Client: What surface does this binder cover?

Consultant: A largely hydrophobic, helical face of the C-terminal domain of a TetR family transcriptional regulator from Neobacillus. All structures and outcomes here are model predictions, and experiments could disagree.

Client: The target sequence is MRVPFARFFDYIYENRKFFSILFENKSIETNLFNLIKNLIETRRNNKQKELPKSYVSIDILTASLMGIIIWWIKDGIHYSSEYIANQISLMYK

The starting 84-residue minibinder is SSSSSEERKLMMKISLFLVLFAVLFAAILASDEDSAEELLEAALDALDKVDAILESADDDNIDEAEKEVEKEEKKVLKKAKKAL

The two are predicted to dock like this:
């Protein structure tokens, strides 16, 4: 498990009440979704030659990644930051 | 207005958290492990800088603080795009 990766989830955990309130706001969810989608689209454009079948739907990939974090903050917080980081790494490697 | 700087600090903290989430996903999808590590370290550095900026910000310097926070966020997002 990479230390900087786990530290990011530690920060989210330490501020989880704040994040929980944030994600009740639809405008904030939309801004996050669009920001993540923009970054994923950049990756697809950079890797278009090498990954034709792996990246069929950016919207679904964005929604799945965002959904994991939101679920963790709201319902899955009993899992450690390190556990969540490792699970995400295994899913999207 | 009387609580304007505290509200603006809250909005900047929200923006920072959005950027941090986006950076986290970029690190997951980065082209290689070294790129992901560099991105995460840059984001942690930016987090420390923004926290210090917001801690010292008041009504007298809030406009300056906001510009500095925006610069740090743009720098991290630019690095995230390069890592992908």
């Amino acid at each position: 498990m990479r230390v900087p990766f786990a530290r990011f989830f530690d920060y989210i955990y330490e501020n989880r009440k704040f994040f929980s309130i944030l994600f009740e706001n639809k405008s904030i969810e939309t801004n996050l979704f669009n920001l993540i989608k923009n970054l994923i689209e950049t990756r697809r454009n950079n890797k278009q030659k090498e990954l034709p079948k792996s990246y069929v739907s950016i919207d679904i990939l964005t929604a799945s990644l965002m959904g994991i974090i939101i679920w963790w903050i709201k319902d899955g917080i009993h899992y450690s930051s390190e556990y969540i980081a490792n699970q995400i790494s295994l899913m999207y490697k | 207005s009387s609580s304007s700087s505290e509200e603006r600090k809250l909005m900047m903290k929200i923006s920072l958290f959005l950027v941090l989430f986006a950076v986290l996903f970029a690190a997951i999808l980065a082209s290689d492990e070294d790129s992901a590590e560099e991105l995460l370290e840059a984001a942690l550095d930016a987090l420390d800088k923004v926290d210090a900026i917001l801690e010292s910000a008041d009504d007298d310097n809030i406009d300056e603080a906001e510009k500095e926070v925006e610069k740090e966020e743009k720098k991290v997002l630019k690095k995230a795009k390069k890592a992908l």

Does p.Phe25Val improve its affinity?

Consultant: Yes, predicted affinity is better. In binder helix 1, Phe25 meets target Ile36, Leu65 and Met66. Valine keeps Ile36, while binder Phe21 takes over the others, suggesting that the ring crowded its neighbour. This becomes the baseline.

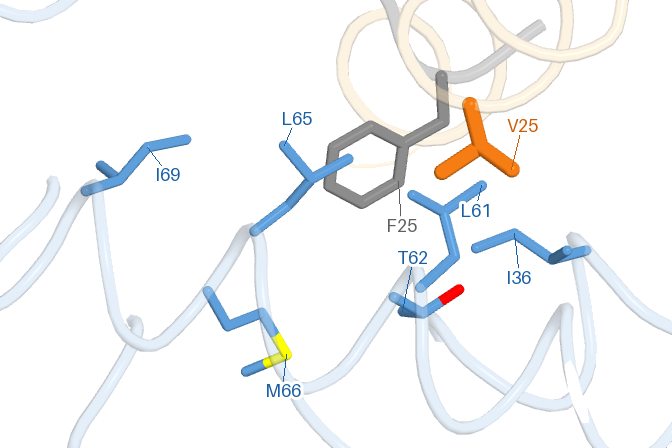
The edit p.Phe25Val near target Ile36, Leu65 and Met66, with the old side chain gray, the new orange and target residues blue. In every panel, a dashed line is a polar contact in that particular model; the text follows the consensus of the predictions, so the two can differ.

Client: Is p.Ala22Arg with p.Glu37Gln and p.Ala83Ile an upgrade?

Consultant: No, a predicted downgrade. Binder position 22 trades target Leu35 and Ile36 for Leu39, and Gln37 loses target Met1. A long, charged arginine may suit those hydrophobic residues poorly, though no edit is isolated.

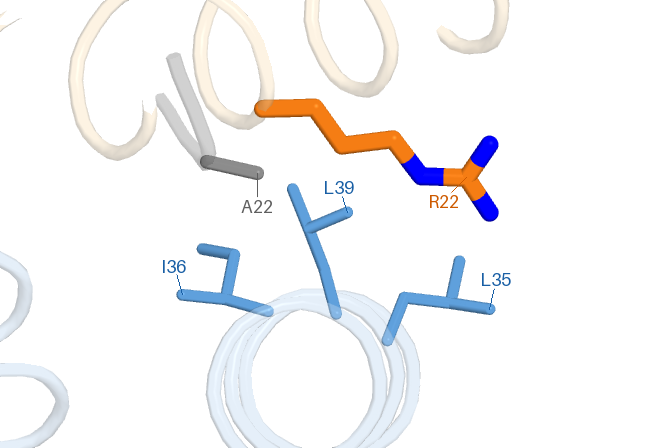
The edit p.Ala22Arg near target Leu35, Ile36 and Leu39.

Client: True or false: p.Lys13Ile, p.Ile14Val and p.Leu20Pro together boost affinity.

Consultant: False; modelled affinity falls sharply. Binder position 13 loses its hydrogen bond to target Asn15, Val14 only grazes target Leu22, and Pro20 withdraws from target Phe8. Proline may also disrupt helix 1.

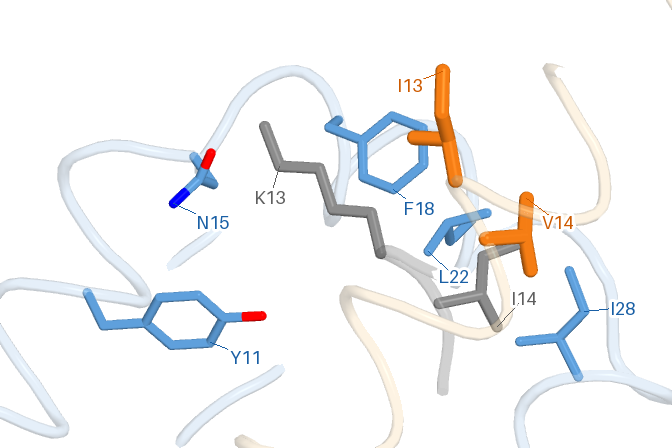
The edits p.Ile14Val and p.Lys13Ile near target Asn15, Phe18 and Leu22.

Client: Does p.Phe17Tyr give better affinity than the baseline?

Consultant: No, poorer predicted affinity. The binder's tyrosine keeps target Phe19, adds Phe18 and hydrogen-bonds to Tyr11, but loses Leu22. In this setting, the new bond apparently fails to repay the altered packing.

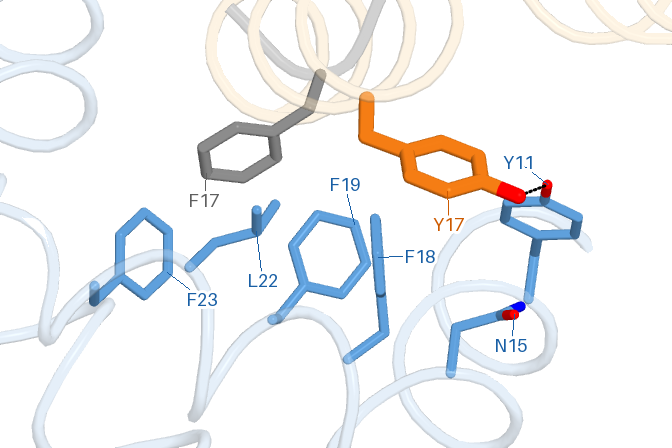
The edit p.Phe17Tyr near target Tyr11, Phe18, Phe19 and Leu22.

Client: Is p.Phe21Met with p.Glu33Pro and p.Ala36Trp an upgrade?

Consultant: No, a computed downgrade. Binder Met21 gains target Phe8 but gives up Leu65 and Met66. In helix 2, Pro33 loses target Met1, while Trp36 reaches target Pro4 and Phe5. The blame cannot be divided.

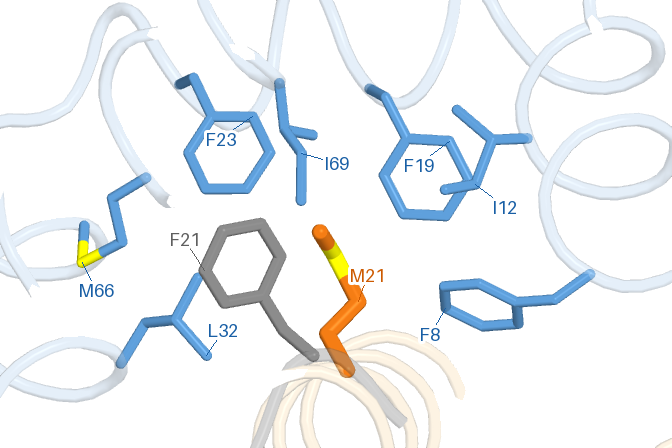
The edit p.Phe21Met near target Phe8, Phe23, Leu32 and Met66.

Client: True or false: p.Ala22Tyr plus p.Ala80Tyr boosts affinity.

Consultant: False; expected affinity drops steeply, and the complex has no reliable predicted arrangement. Binder Ala22 sits against target Leu35 and Ile36, and Ala80, in helix 3, against target Leu39. Either spot may lack room for a ring.

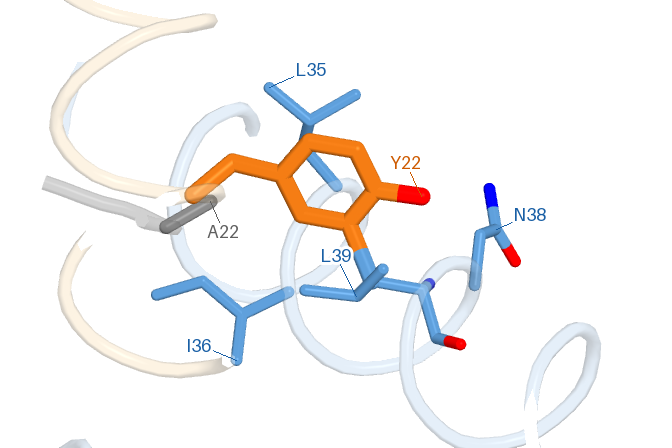
The edit p.Ala22Tyr near target Leu35, Ile36 and Leu39.

Client: Does p.Ala83Val improve affinity?

Consultant: No, predicted affinity is about equal. Binder Ala83 only brushes target Arg43, and valine makes no lasting contact, so this position seems peripheral. The baseline stays.

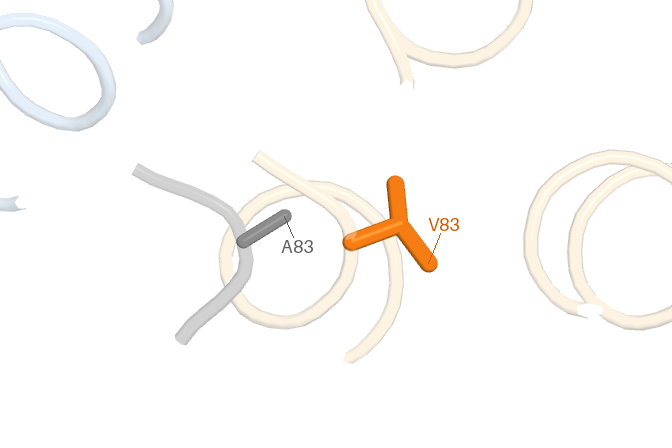
The edit p.Ala83Val, with no target residue close enough to draw.

Client: Is p.Ile14Leu with p.Asp51Glu and p.Leu84Asn an upgrade?

Consultant: No, a modelled downgrade. Binder Leu14 loses target Phe18, and polar Asn84 leaves target Ile40 and Arg43. Position 51 stays marginal beside target Tyr11. New hydrogen bonds elsewhere apparently do not offset the lost packing.

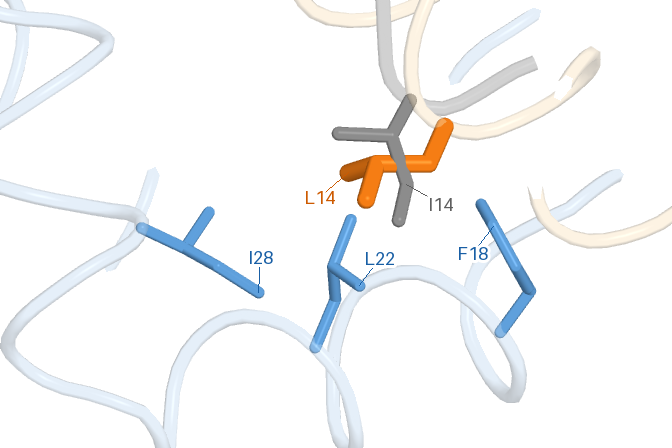
The edit p.Ile14Leu near target Phe18, Leu22 and Ile28.

Client: True or false: p.Leu24Gly boosts affinity.

Consultant: True, predicted affinity goes up. Binder Leu24 contacts target Phe5, Phe8, Phe9 and Leu65, whereas glycine merely skims Phe8. Those losses cannot explain a gain, but the helix may settle better: binder Phe21, Ala26 and Ile28 pick up target Ile12, Ile40 and Phe8, respectively. Gly24 joins the baseline.

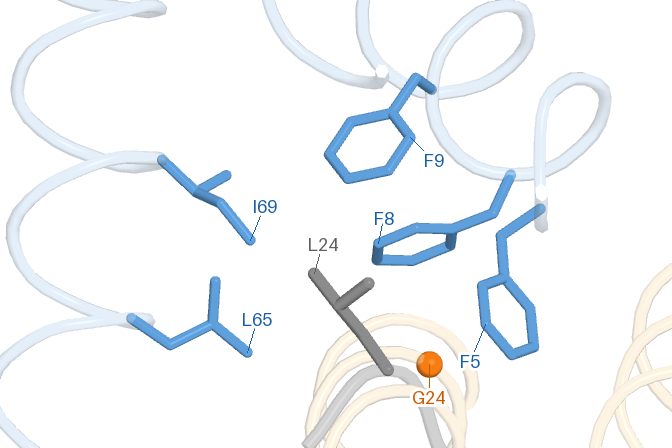
The edit p.Leu24Gly near target Phe5, Phe8, Phe9 and Leu65.

Client: Does p.Gly24Asp with p.Asp45Glu improve affinity?

Consultant: No, computed affinity is far poorer, and the binder shifts position. Its Asp24 puts a charge against target Phe5, Phe8 and Phe9, while Glu45 loses the salt bridge to target Arg7. Either could be costly.

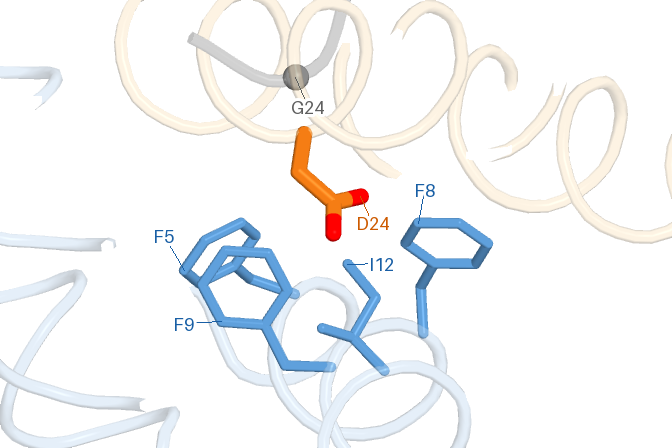
The edit p.Gly24Asp near target Phe5, Phe8 and Phe9.

Client: Is p.Ile28Val an upgrade?

Consultant: No, more of a predicted sidegrade. Both binder side chains reach target Phe5, Phe8, Phe9 and Leu65, so the extra carbon seems dispensable. The baseline keeps isoleucine.

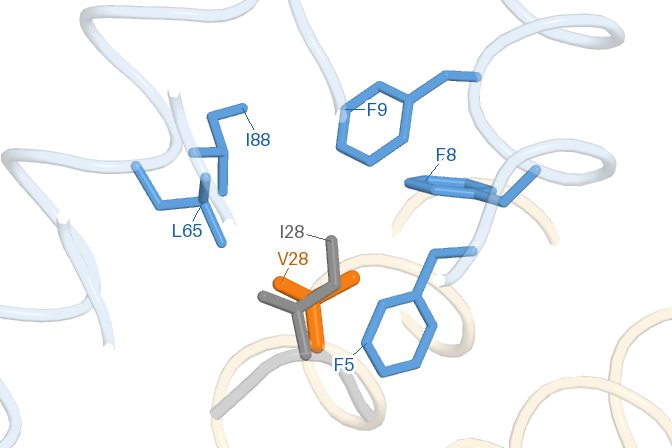
The edit p.Ile28Val near target Phe5, Phe8, Phe9 and Leu65.

Client: True or false: p.Leu10Phe, p.Phe17Tyr and p.Gly24Phe together boost affinity.

Consultant: False; modelled affinity goes down. Binder Phe10 gains target Phe18, and Phe24 meets target Phe5, Phe8 and Phe9. However, position 17 loses target Tyr11, and helix 2 loses contacts with target Arg7 and Phe8. The added bulk may displace that helix.

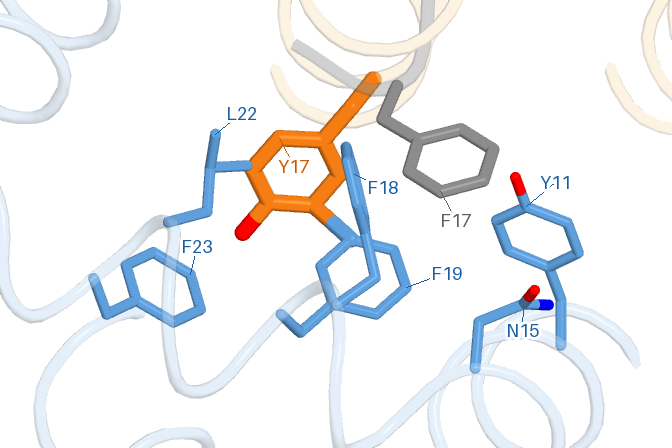
The edit p.Phe17Tyr near target Tyr11, Phe18 and Phe19.

Client: Does p.Val25Phe improve affinity?

Consultant: No, predicted affinity is far poorer. The ring adds target Phe8, Met66 and Ile69, but binder Ala26 loses target Ile40 and binder Leu29 loses target Tyr92. This reversal of the first mutant again suggests crowding.

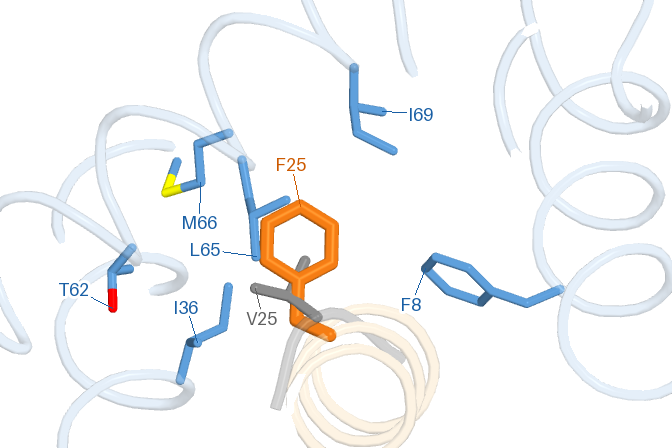
The edit p.Val25Phe near target Ile36, Leu65, Met66 and Ile69.

Client: Is p.Phe17Tyr with p.Leu47Ala an upgrade?

Consultant: Yes, a predicted upgrade. Binder Tyr17 keeps target Tyr11, Phe18 and Phe19 and hydrogen-bonds to Asn15. Ala47 still touches target Tyr11, which now hydrogen-bonds to binder Asp51. Tyrosine alone hurt an earlier baseline, so the smaller neighbour may make room, though that is not isolated. Both edits carry forward.

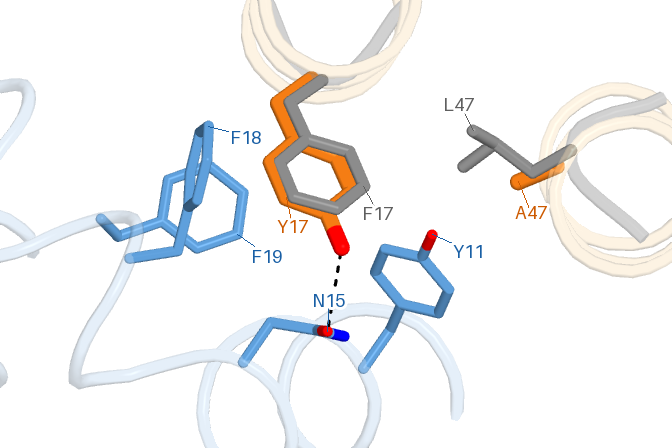
The edits p.Phe17Tyr and p.Leu47Ala near target Tyr11, Asn15, Phe18 and Phe19.

Client: True or false: p.Leu18Val plus p.Phe21Leu boosts affinity.

Consultant: False; expected affinity stays level. Binder Val18 retains target Leu32, and Leu21 keeps target Ile12, Phe19, Phe23 and Leu32, losing Ile69. Smaller hydrophobic side chains seem adequate, but the baseline is unchanged.

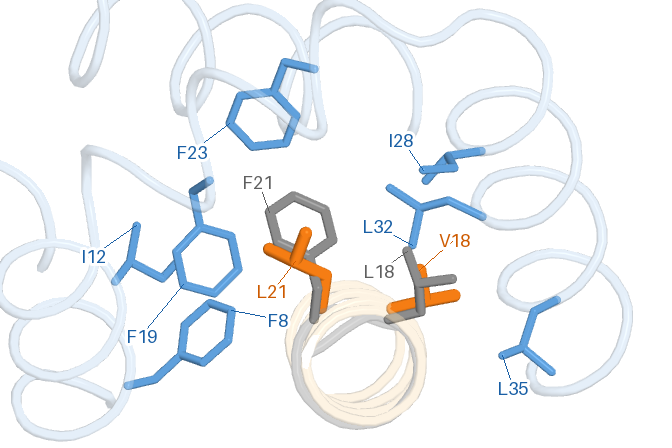
The edits p.Phe21Leu and p.Leu18Val near target Phe19, Phe23 and Leu32.

Client: Does p.Phe21Leu with p.Gly24Phe and p.Ile28Pro improve affinity?

Consultant: Yes, predicted affinity is better. Binder Leu21 trades target Ile12 for Ile73. Phe24 now lies among target Phe5, Phe8, Ile69, Trp72, Ser81, Ile84 and Ala85. Position 28, near the end of helix 1, moves from the target's phenylalanines to Ala85, Ile88 and Ser89. Smaller neighbours may let the ring reach a pocket it missed before, but no edit earns sole credit. All carry forward.

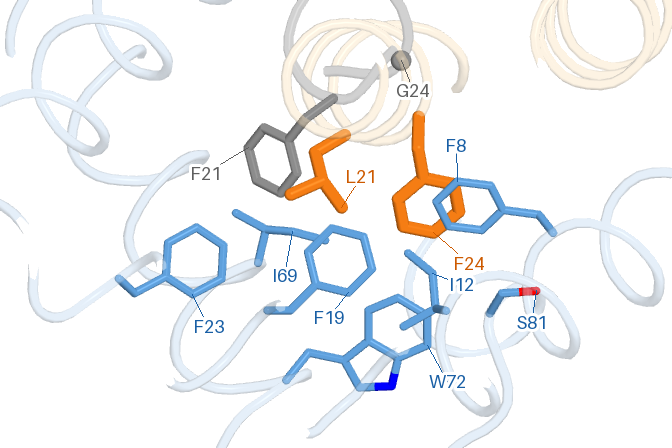
The edits p.Phe21Leu and p.Gly24Phe near target Phe8, Phe19, Ile69 and Trp72.

Client: Which design is best overall?

Consultant: That mutant, with a confidently modelled interface and far better predicted binding than the start. It carries p.Phe17Tyr, p.Phe21Leu, p.Leu24Phe, p.Phe25Val, p.Ile28Pro and p.Leu47Ala.

Its sequence is SSSSSEERKLMMKISLYLVLLAVFVAAPLASDEDSAEELLEAALDAADKVDAILESADDDNIDEAEKEVEKEEKKVLKKAKKAL

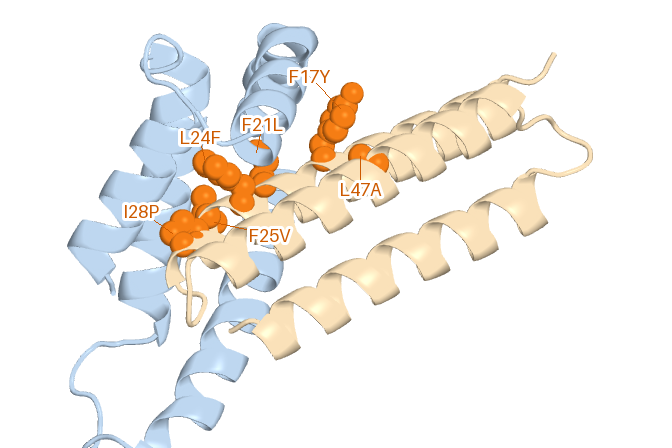
The final complex, with the target pale blue, the binder pale orange and side chains that differ from the start as orange spheres.

Client: What does this target want from a binder?

Consultant: The predictions favor a hydrophobic helix 1 with side chains sized to suit one another. Binder Ile14 covers target Phe18 and Leu22, Leu21 meets target Phe19 and Phe23, and compact Val25 sits against target Ile36 and Leu65. Binder Phe24 reaches target Trp72 and is favored alongside Leu21 and Pro28; with the original neighbours, glycine beats leucine there. Binder Tyr17, bonding to target Asn15, is favored together with Ala47.

Around that core, the best design keeps binder Leu40 and Leu44 on target Phe8, acidic binder Asp45 and Asp48 at target Arg7, and binder Leu84 on target Leu39.

Above all, the predictions argue against phenylalanine at binder position 25. On evidence from combined edits, they also discourage bulk at 22 or 80, charge at 24, proline at 20 and a polar residue at 84.